Reading a nanobody interface on a bacterial acetyltransferase

The surface this nanobody covers is a mostly helical patch, with adjoining strands and loops, on a GCN5-related N-acetyltransferase from Caballeronia arvi. All structures and outcomes here come from computation, and no affinity is measured.

Target sequence: MNLRPAEPGDLHAIRDLVAQRGLPTSDLQSNLMEGFLVAVNDAEEVVGCVGVQRFGKSALVRSLAVSPSNEKLGLGRLLLLTLEKSCFAQGVCELWLLTMNAAGFFTAAGYAPTDKDAAPAALQFTEQFASICPASARCLMKRLGPS

Starting nanobody: QVQLVESGGGLVQAGGSLRLSCAASGRGYVIVAMGWFRQAPGKEREIVGAIIWRSGATYYADSVRGRVTISRDYAQNTVYLQMNSLKPEDTAVYYCAANAYRRGTPRGQRPYRVYWGQGTQVTVSS

Predicted complex (target, then binder):
Amino acid sequence: MNLRPAEPGDLHAIRDLVAQRGLPTSDLQSNLMEGFLVAVNDAEEVVGCVGVQRFGKSALVRSLAVSPSNEKLGLGRLLLLTLEKSCFAQGVCELWLLTMNAAGFFTAAGYAPTDKDAAPAALQFTEQFASICPASARCLMKRLGPS
Amino acid sequence: QVQLVESGGGLVQAGGSLRLSCAASGRGYVIVAMGWFRQAPGKEREIVGAIIWRSGATYYADSVRGRVTISRDYAQNTVYLQMNSLKPEDTAVYYCAANAYRRGTPRGQRPYRVYWGQGTQVTVSS
């Protein structure tokens, strides 16, 4: 199991995995791959992913998905932790996300509920904040620091 | 629906300044944020900057490197983009955008939507 930055050739595999997990894919295009991290097995199949869109010191975490056969193995937590460390090294101070049914997972990872309207101005115009996620999606935020 | 009317675009020489404005109208909506985007020929549309409507907190893209200021007139529902030290690379169609939801919608049921203006051409000659 290896974690690596996504490559342009991973787009279709990422879209398939994200859709398999019931997450939005309509805004997943090649220009977003720069912010994606993938987990690949020994057969070079993508079995997990997570993405980020950076806006200065704030960023939007999105599309965290793990194949059903890799659930319960801590892969989702490993992907998220790896992404957070990378974001912090790049100067990101806070991570934001929207989730329908994984609030417990993110809360355990240190994310706290927050008002969607309180998110930084740039995030208000992302496809996730503006249109793709249902109105009932929960908004969570984590402040990053040295650890 | 929210309607956005842009003005202030035009032709300007490199090193010059230009101020865009965008008036928002529409009954029954609450504006959360307004922003400015641009699209140069052959490029994807990109954010220039944005402002949270109620607080006035701003964001600016790195590509404009302290050369722009977003402000708002809260009472007139108008957002402004002041652009200084303009470069030929700033040539683009500039779009106003508003993120809004229908008034009276409970917090967990707000269907946010981005509304777009028609765009205004800014051309910077060298």

Numbering is sequential along each chain, without an antibody scheme. Target Phe125 is surrounded by binder Ala33, Phe37, Ala50, Ala97, Asn99 and Val114. Nearby, target Asp115 and Asp117 form salt bridges with binder Arg107 and Arg110, respectively. Substitutions are always in the binder, and each trial modifies the reference, the best design so far.

Given Ile51→Val + Arg107→Gly + Arg110→Val + Tyr112→Trp, the first variant is expected to bind less well than the reference. The CDR3 loop gives up both salt bridges, and Trp112 lies against target Lys116, Asp117 and Ala130 without the tyrosine's hydrogen bond to Asp117. Leaving the acidic residues short of partners is a plausible cost, though no single substitution can be blamed.

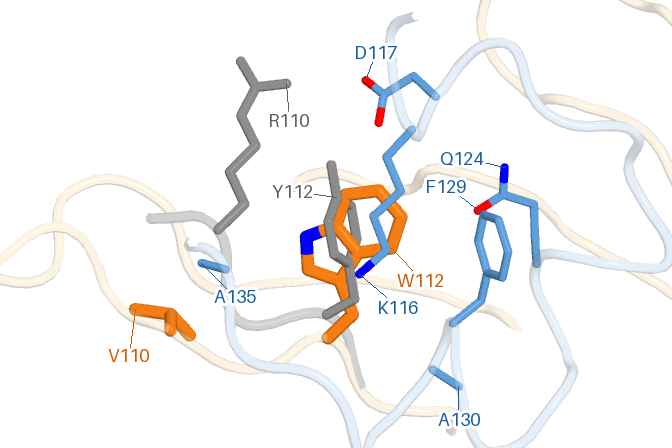
Tyr112→Trp and Arg110→Val near target Lys116, Asp117 and Ala130, with old side chains gray, new ones orange and target residues blue. Each close-up shows one of several predicted models, with close polar atoms joined by dashes; some don't hold up in repeat predictions, and the text doesn't count them.

Modeling suggests that with Asn99→His + Tyr112→Arg, both in CDR3, the binder gains affinity. His99 keeps the hydrogen bonds to target Gln124 and adds packing against it. Arg112 replaces a neutral hydrogen bond to target Asp117 with a salt bridge, which suits a carboxylate. Either may contribute, and both enter the reference.

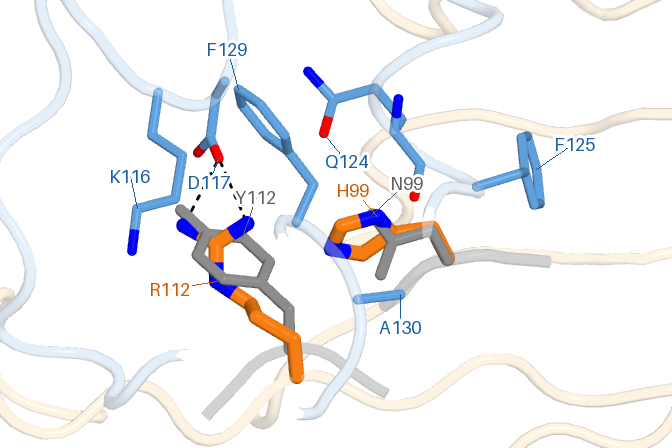
Tyr112→Arg and Asn99→His near target Asp117, Gln124 and Phe125.

For the Ile51→Ala + Tyr59→Val + Pro111→Phe + Val114→Ile variant, predicted binding weakens sharply. No reliable complex emerges, so only the old contacts can guide us. Tyr59 in CDR2 rests on target Phe55 and Ala122, and a short valine may not span that distance.

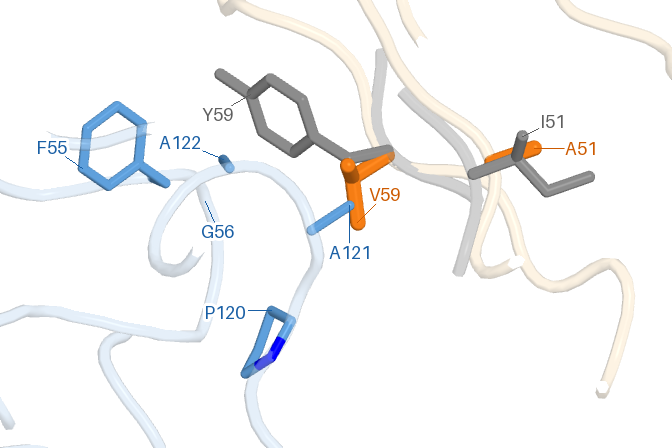
Tyr59→Val and Ile51→Ala near target Phe55, Ala121 and Ala122.

The next trial is Val114→Thr alone, and predicted affinity worsens. This CDR3 residue still meets target Phe125, but binder His99 loses a hydrogen bond to target Gln124. Threonine is about the size of valine, so the likely problem is a hydroxyl beside a nonpolar ring.

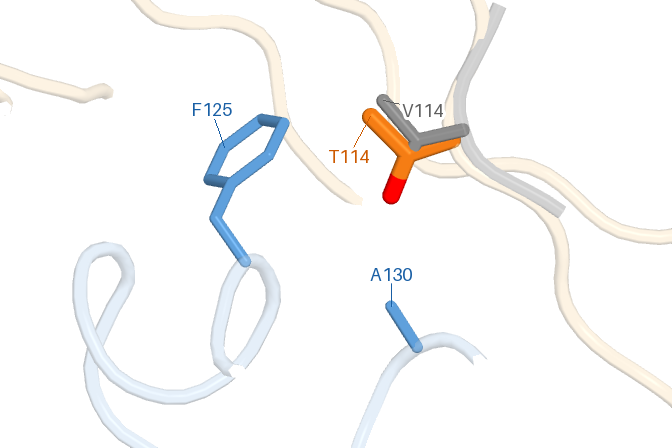
Val114→Thr beside target Phe125 and Ala130.

Put simply, His99→Asn + Arg112→Pro makes the modeled binder hold less tightly. Asn99 keeps only the backbone hydrogen bond to target Gln124. Pro112 packs against target Phe129, Ala130 and Ser131 but cannot pair with Asp117, and the new packing apparently fails to cover the losses.

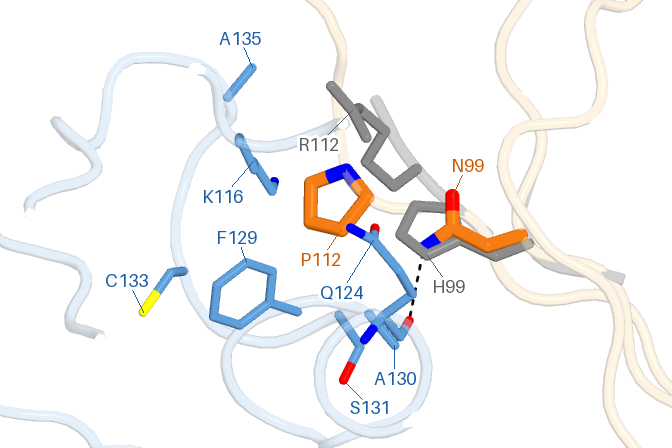
Arg112→Pro and His99→Asn near target Gln124, Phe129, Ala130 and Ser131.

Given Ala33→Leu + Gly35→Ala + Tyr59→Arg + Gly108→Ala, the variant is expected to fall far short of the reference. Its placement on the target is uncertain. In the reference, Ala33 of CDR1 sits against target Gln124 and Phe125, with Gly35 at the edge of that ring. Larger residues may crowd the site, and the aromatic contact from Tyr59 is also removed.

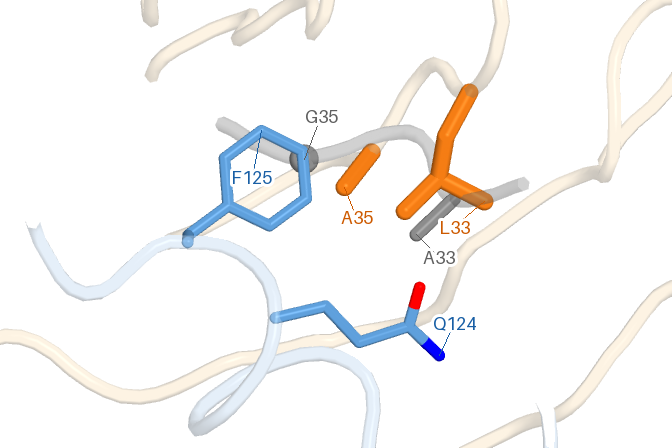
Ala33→Leu and Gly35→Ala beside target Gln124 and Phe125.

Modeling suggests that Ile52→Asn increases affinity. In CDR2, the isoleucine packs against target Ala121 and Gln124, whereas the asparagine hydrogen-bonds to the target backbone at Asp117 and Ala119. Binder Arg54 also gains a salt bridge to target Asp115, and binder Tyr101 a hydrogen bond to Asp117. The amide seems to satisfy exposed backbone groups and help its neighbors settle. Asn52 joins the reference.

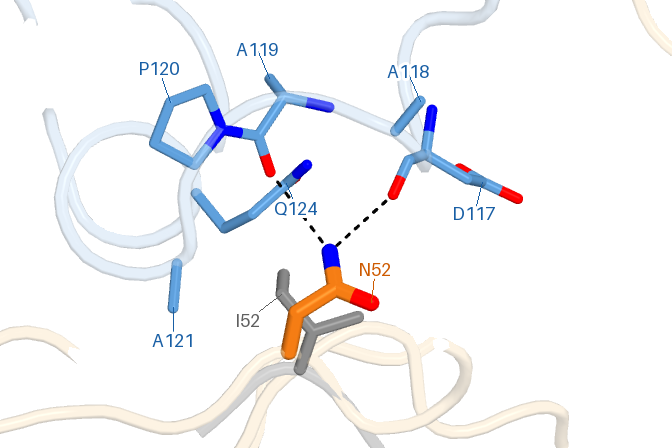
Ile52→Asn near target Asp117, Ala119, Ala121 and Gln124.

For Gly35→Arg + Gln109→Arg, the computed strength of binding drops steeply. The model finds no convincing arrangement. Gln109 only grazes target Ala135, so suspicion falls more on position 35, where a long, charged side chain would have to fit beside target Phe125.

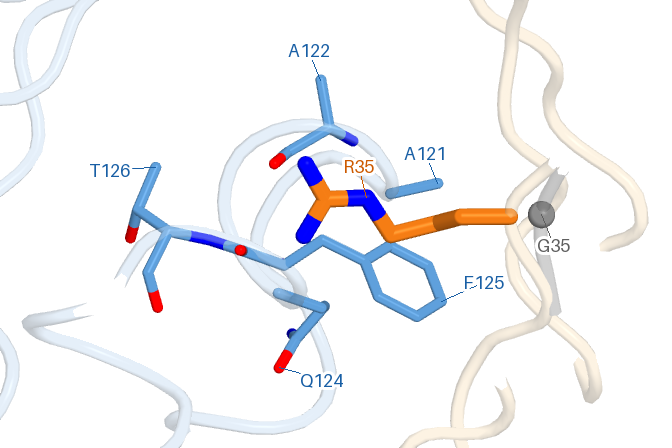
Gly35→Arg near target Gln124 and Phe125, with the variant laid onto the earlier design's pose.

With Arg107→Pro, predicted affinity is roughly maintained. The salt bridge to target Asp115 disappears, and proline makes no lasting contact. That bridge looks dispensable here, perhaps because binder Arg54 now engages the same aspartate. The reference keeps Arg107.

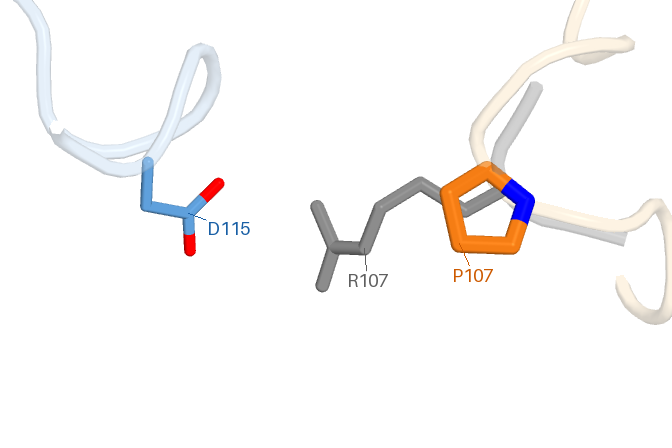
Arg107→Pro near target Asp115.

In short, Ala50→Asp + Arg107→Asn + Arg112→Trp + Arg113→Asn makes the binder stick far less tightly in the model. No dependable structure results. Three positive charges go, including the one Arg112 offers target Asp117. Meanwhile a carboxylate replaces the CDR2 methyl group that touches target Ala121 and Phe125, and burying a charge is usually costly.

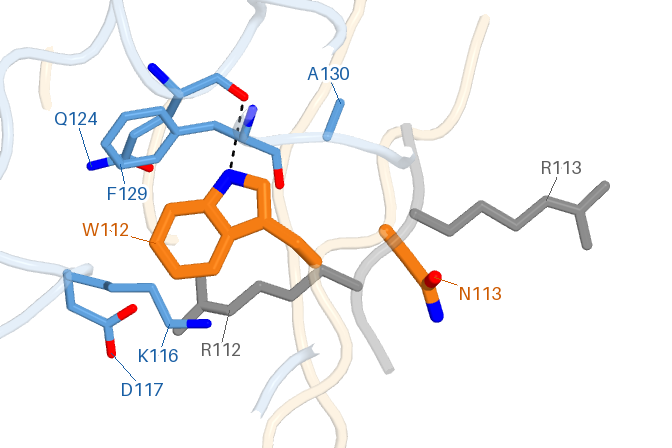
Arg112→Trp and Arg113→Asn near target Lys116, Asp117 and Ala130.

Given His99→Asn + Pro111→Asn + Arg113→Lys + Val114→Ala, the variant is expected to roughly equal the reference, which stays in place. Asn99 loses one hydrogen bond to target Gln124, Ala114 only brushes Phe125, and positions 111 and 113 remain peripheral. Alanine is tolerated at 114 in this combination, hinting that the earlier threonine suffers from its polarity.

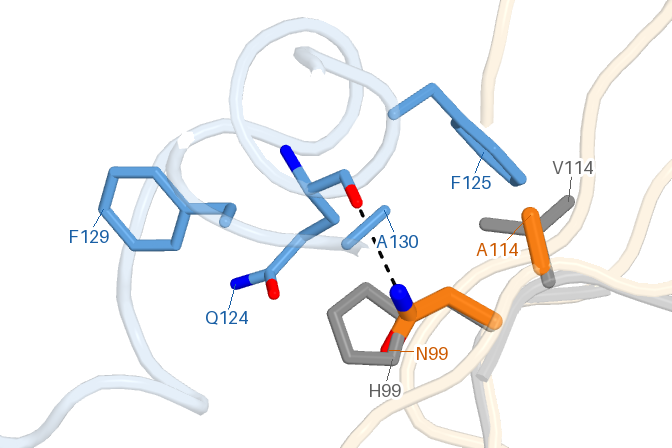
His99→Asn and Val114→Ala near target Gln124, Phe125 and Ala130.

Modeling suggests that with Thr105→Ala + Arg113→Lys the binder retains about the same affinity. Neither residue at CDR3 position 105 engages the target steadily, and lysine, like arginine, just skims target Ala130. Little changes at the interface, and neither substitution is kept.

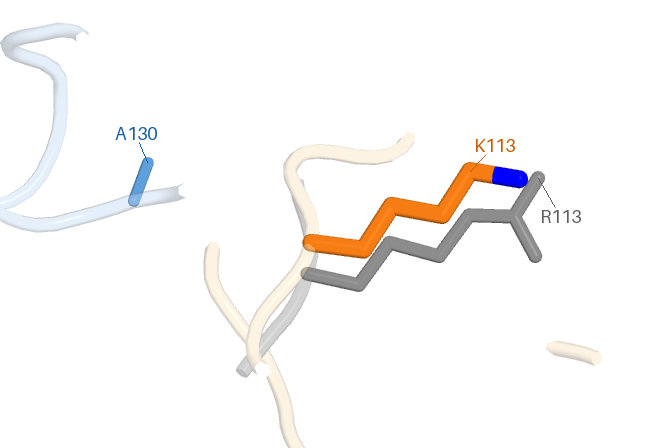
Arg113→Lys beside target Ala130.

For Ile51→Ser + Asn52→Phe + Arg54→Trp + Ala98→Pro, predicted binding declines greatly. The new contacts cannot be trusted, but phenylalanine's side chain cannot reproduce Asn52's hydrogen bonds to the target backbone, nor can tryptophan form Arg54's salt bridge to target Asp115. Proline may also distort the base of CDR3.

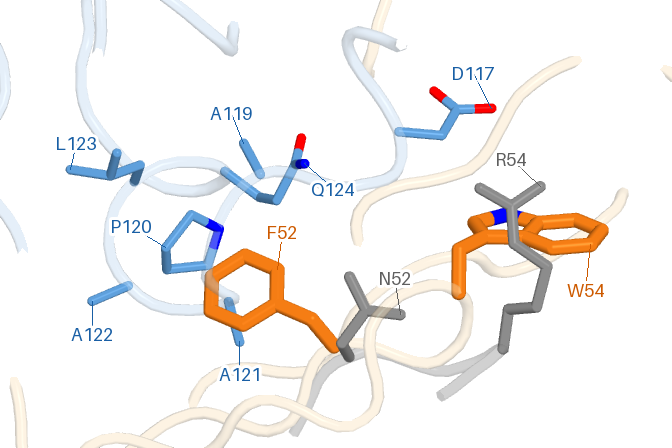
Asn52→Phe and Arg54→Trp near target Asp117, Ala119 and Ala121, with the variant laid onto the earlier design's pose.

Next comes Gly35→Leu + Val114→Asp, and computed affinity is much worse. No credible binding mode appears. Both positions border target Phe125, so added bulk on one side and a charge on the other could each disrupt its pocket.

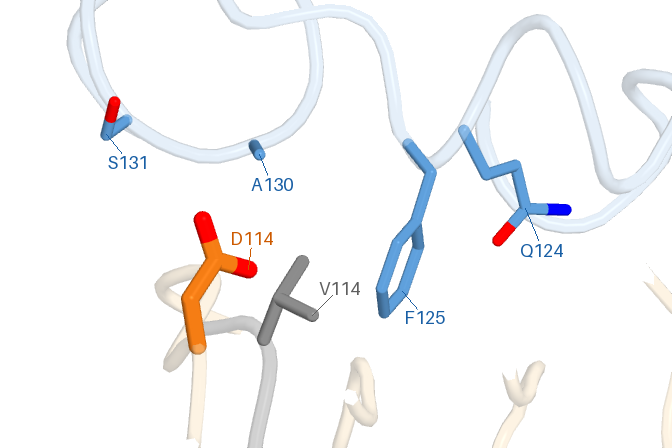
Val114→Asp near target Phe125 and Ala130.

Put simply, Gly108→Ile leaves the modeled binder holding about as tightly as before. Glycine is only just in touch with the target loop at Ala135 and Ser136, while isoleucine packs against Ser136 and makes a backbone hydrogen bond to it. The contacts do not explain why this brings no gain, and Gly108 stays.

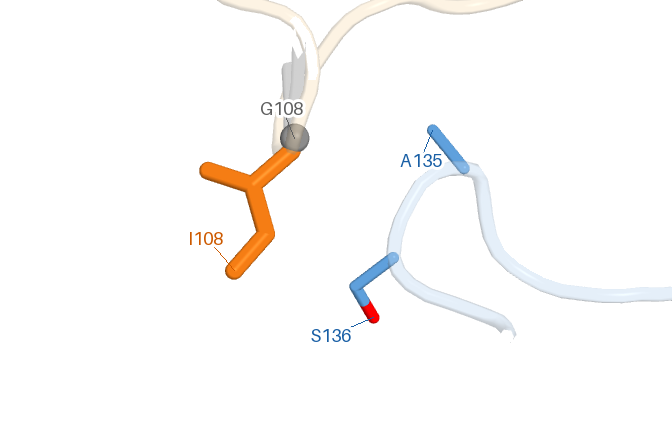
Gly108→Ile beside target Ala135 and Ser136.

Given Ile51→Leu + Arg54→Gln + Gly108→Thr + Arg112→Phe, the variant is expected to trail the reference. Gln54 loses the salt bridge to target Asp115. Phe112 packs against target Lys116, Phe129 and Ala130 but abandons Asp117, and binder Asn52 loses its hydrogen bond to that residue's backbone. Again, packing seems a poor trade for polar contacts around the aspartates.

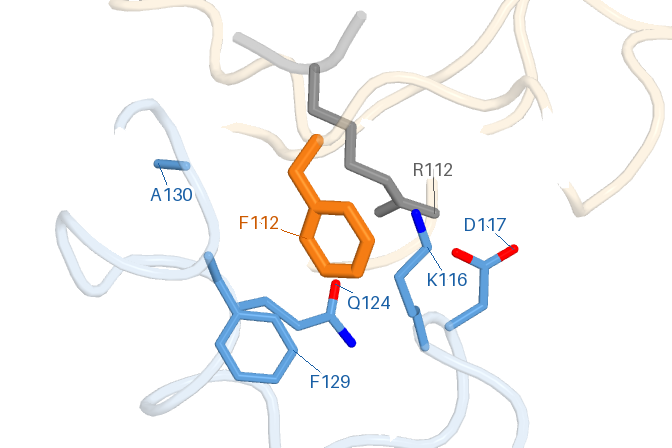
Arg112→Phe near target Lys116, Asp117, Phe129 and Ala130.

Modeling suggests that with His99→Val + Arg107→Pro + Pro111→Asn + Arg113→Lys the binder gains affinity. Val99 gives up the hydrogen bonds to target Gln124 but still packs against it and Phe125. Pro107 drops its bridge to target Asp115, positions 111 and 113 stay marginal, and binder Tyr101 gains packing on target Asp117. The other three substitutions have each appeared in neutral trials, which points to Val99, perhaps as a nonpolar neighbor for Phe125, although it is never tested alone. All four are kept.

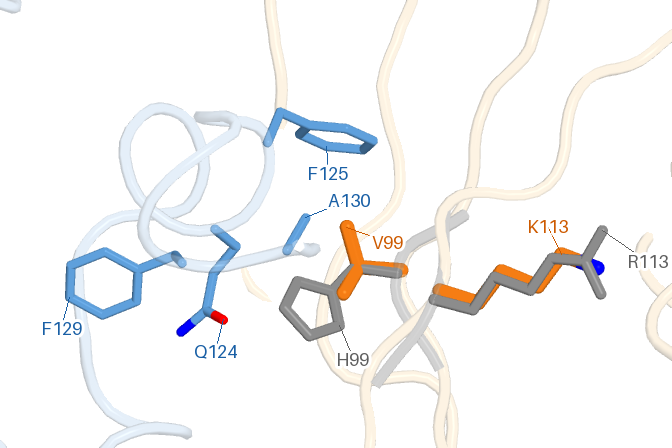
His99→Val and Arg113→Lys near target Gln124, Phe125 and Ala130.

This variant is the best overall, with a confidently modeled interface and much stronger predicted binding than the start. It carries Ile52→Asn + Asn99→Val + Arg107→Pro + Pro111→Asn + Tyr112→Arg + Arg113→Lys.

Final nanobody: QVQLVESGGGLVQAGGSLRLSCAASGRGYVIVAMGWFRQAPGKEREIVGAINWRSGATYYADSVRGRVTISRDYAQNTVYLQMNSLKPEDTAVYYCAAVAYRRGTPPGQRNRKVYWGQGTQVTVSS

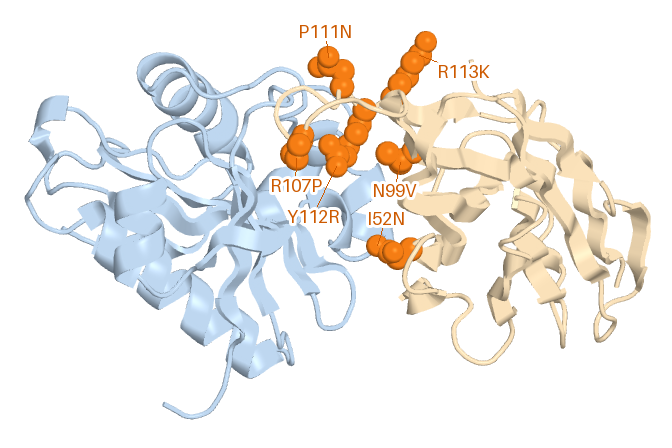
The whole final complex, target pale blue and binder pale orange, with side chains that differ from the start as orange spheres.

The predictions favor a nonpolar pocket for target Phe125, built from binder Ala33, Phe37, Ala50, Ala97, Val99 and Val114, with Tyr59 covering target Phe55 and Ala122. Around the acidic patch they favor polar partners: Asn52 for the target backbone, Arg54 for Asp115, and Tyr101, Arg110 and Arg112 for Asp117. Binder positions 105, 107, 108, 111 and 113 tolerate some change.

The predictions disfavor a polar residue at binder position 114. On the less direct evidence of combined substitutions, they also argue against enlarging Gly35 or Ala33, putting a charge at 50, replacing Tyr59, and trading Asn52, Arg54 or Arg112 for side chains that cannot keep their polar contacts.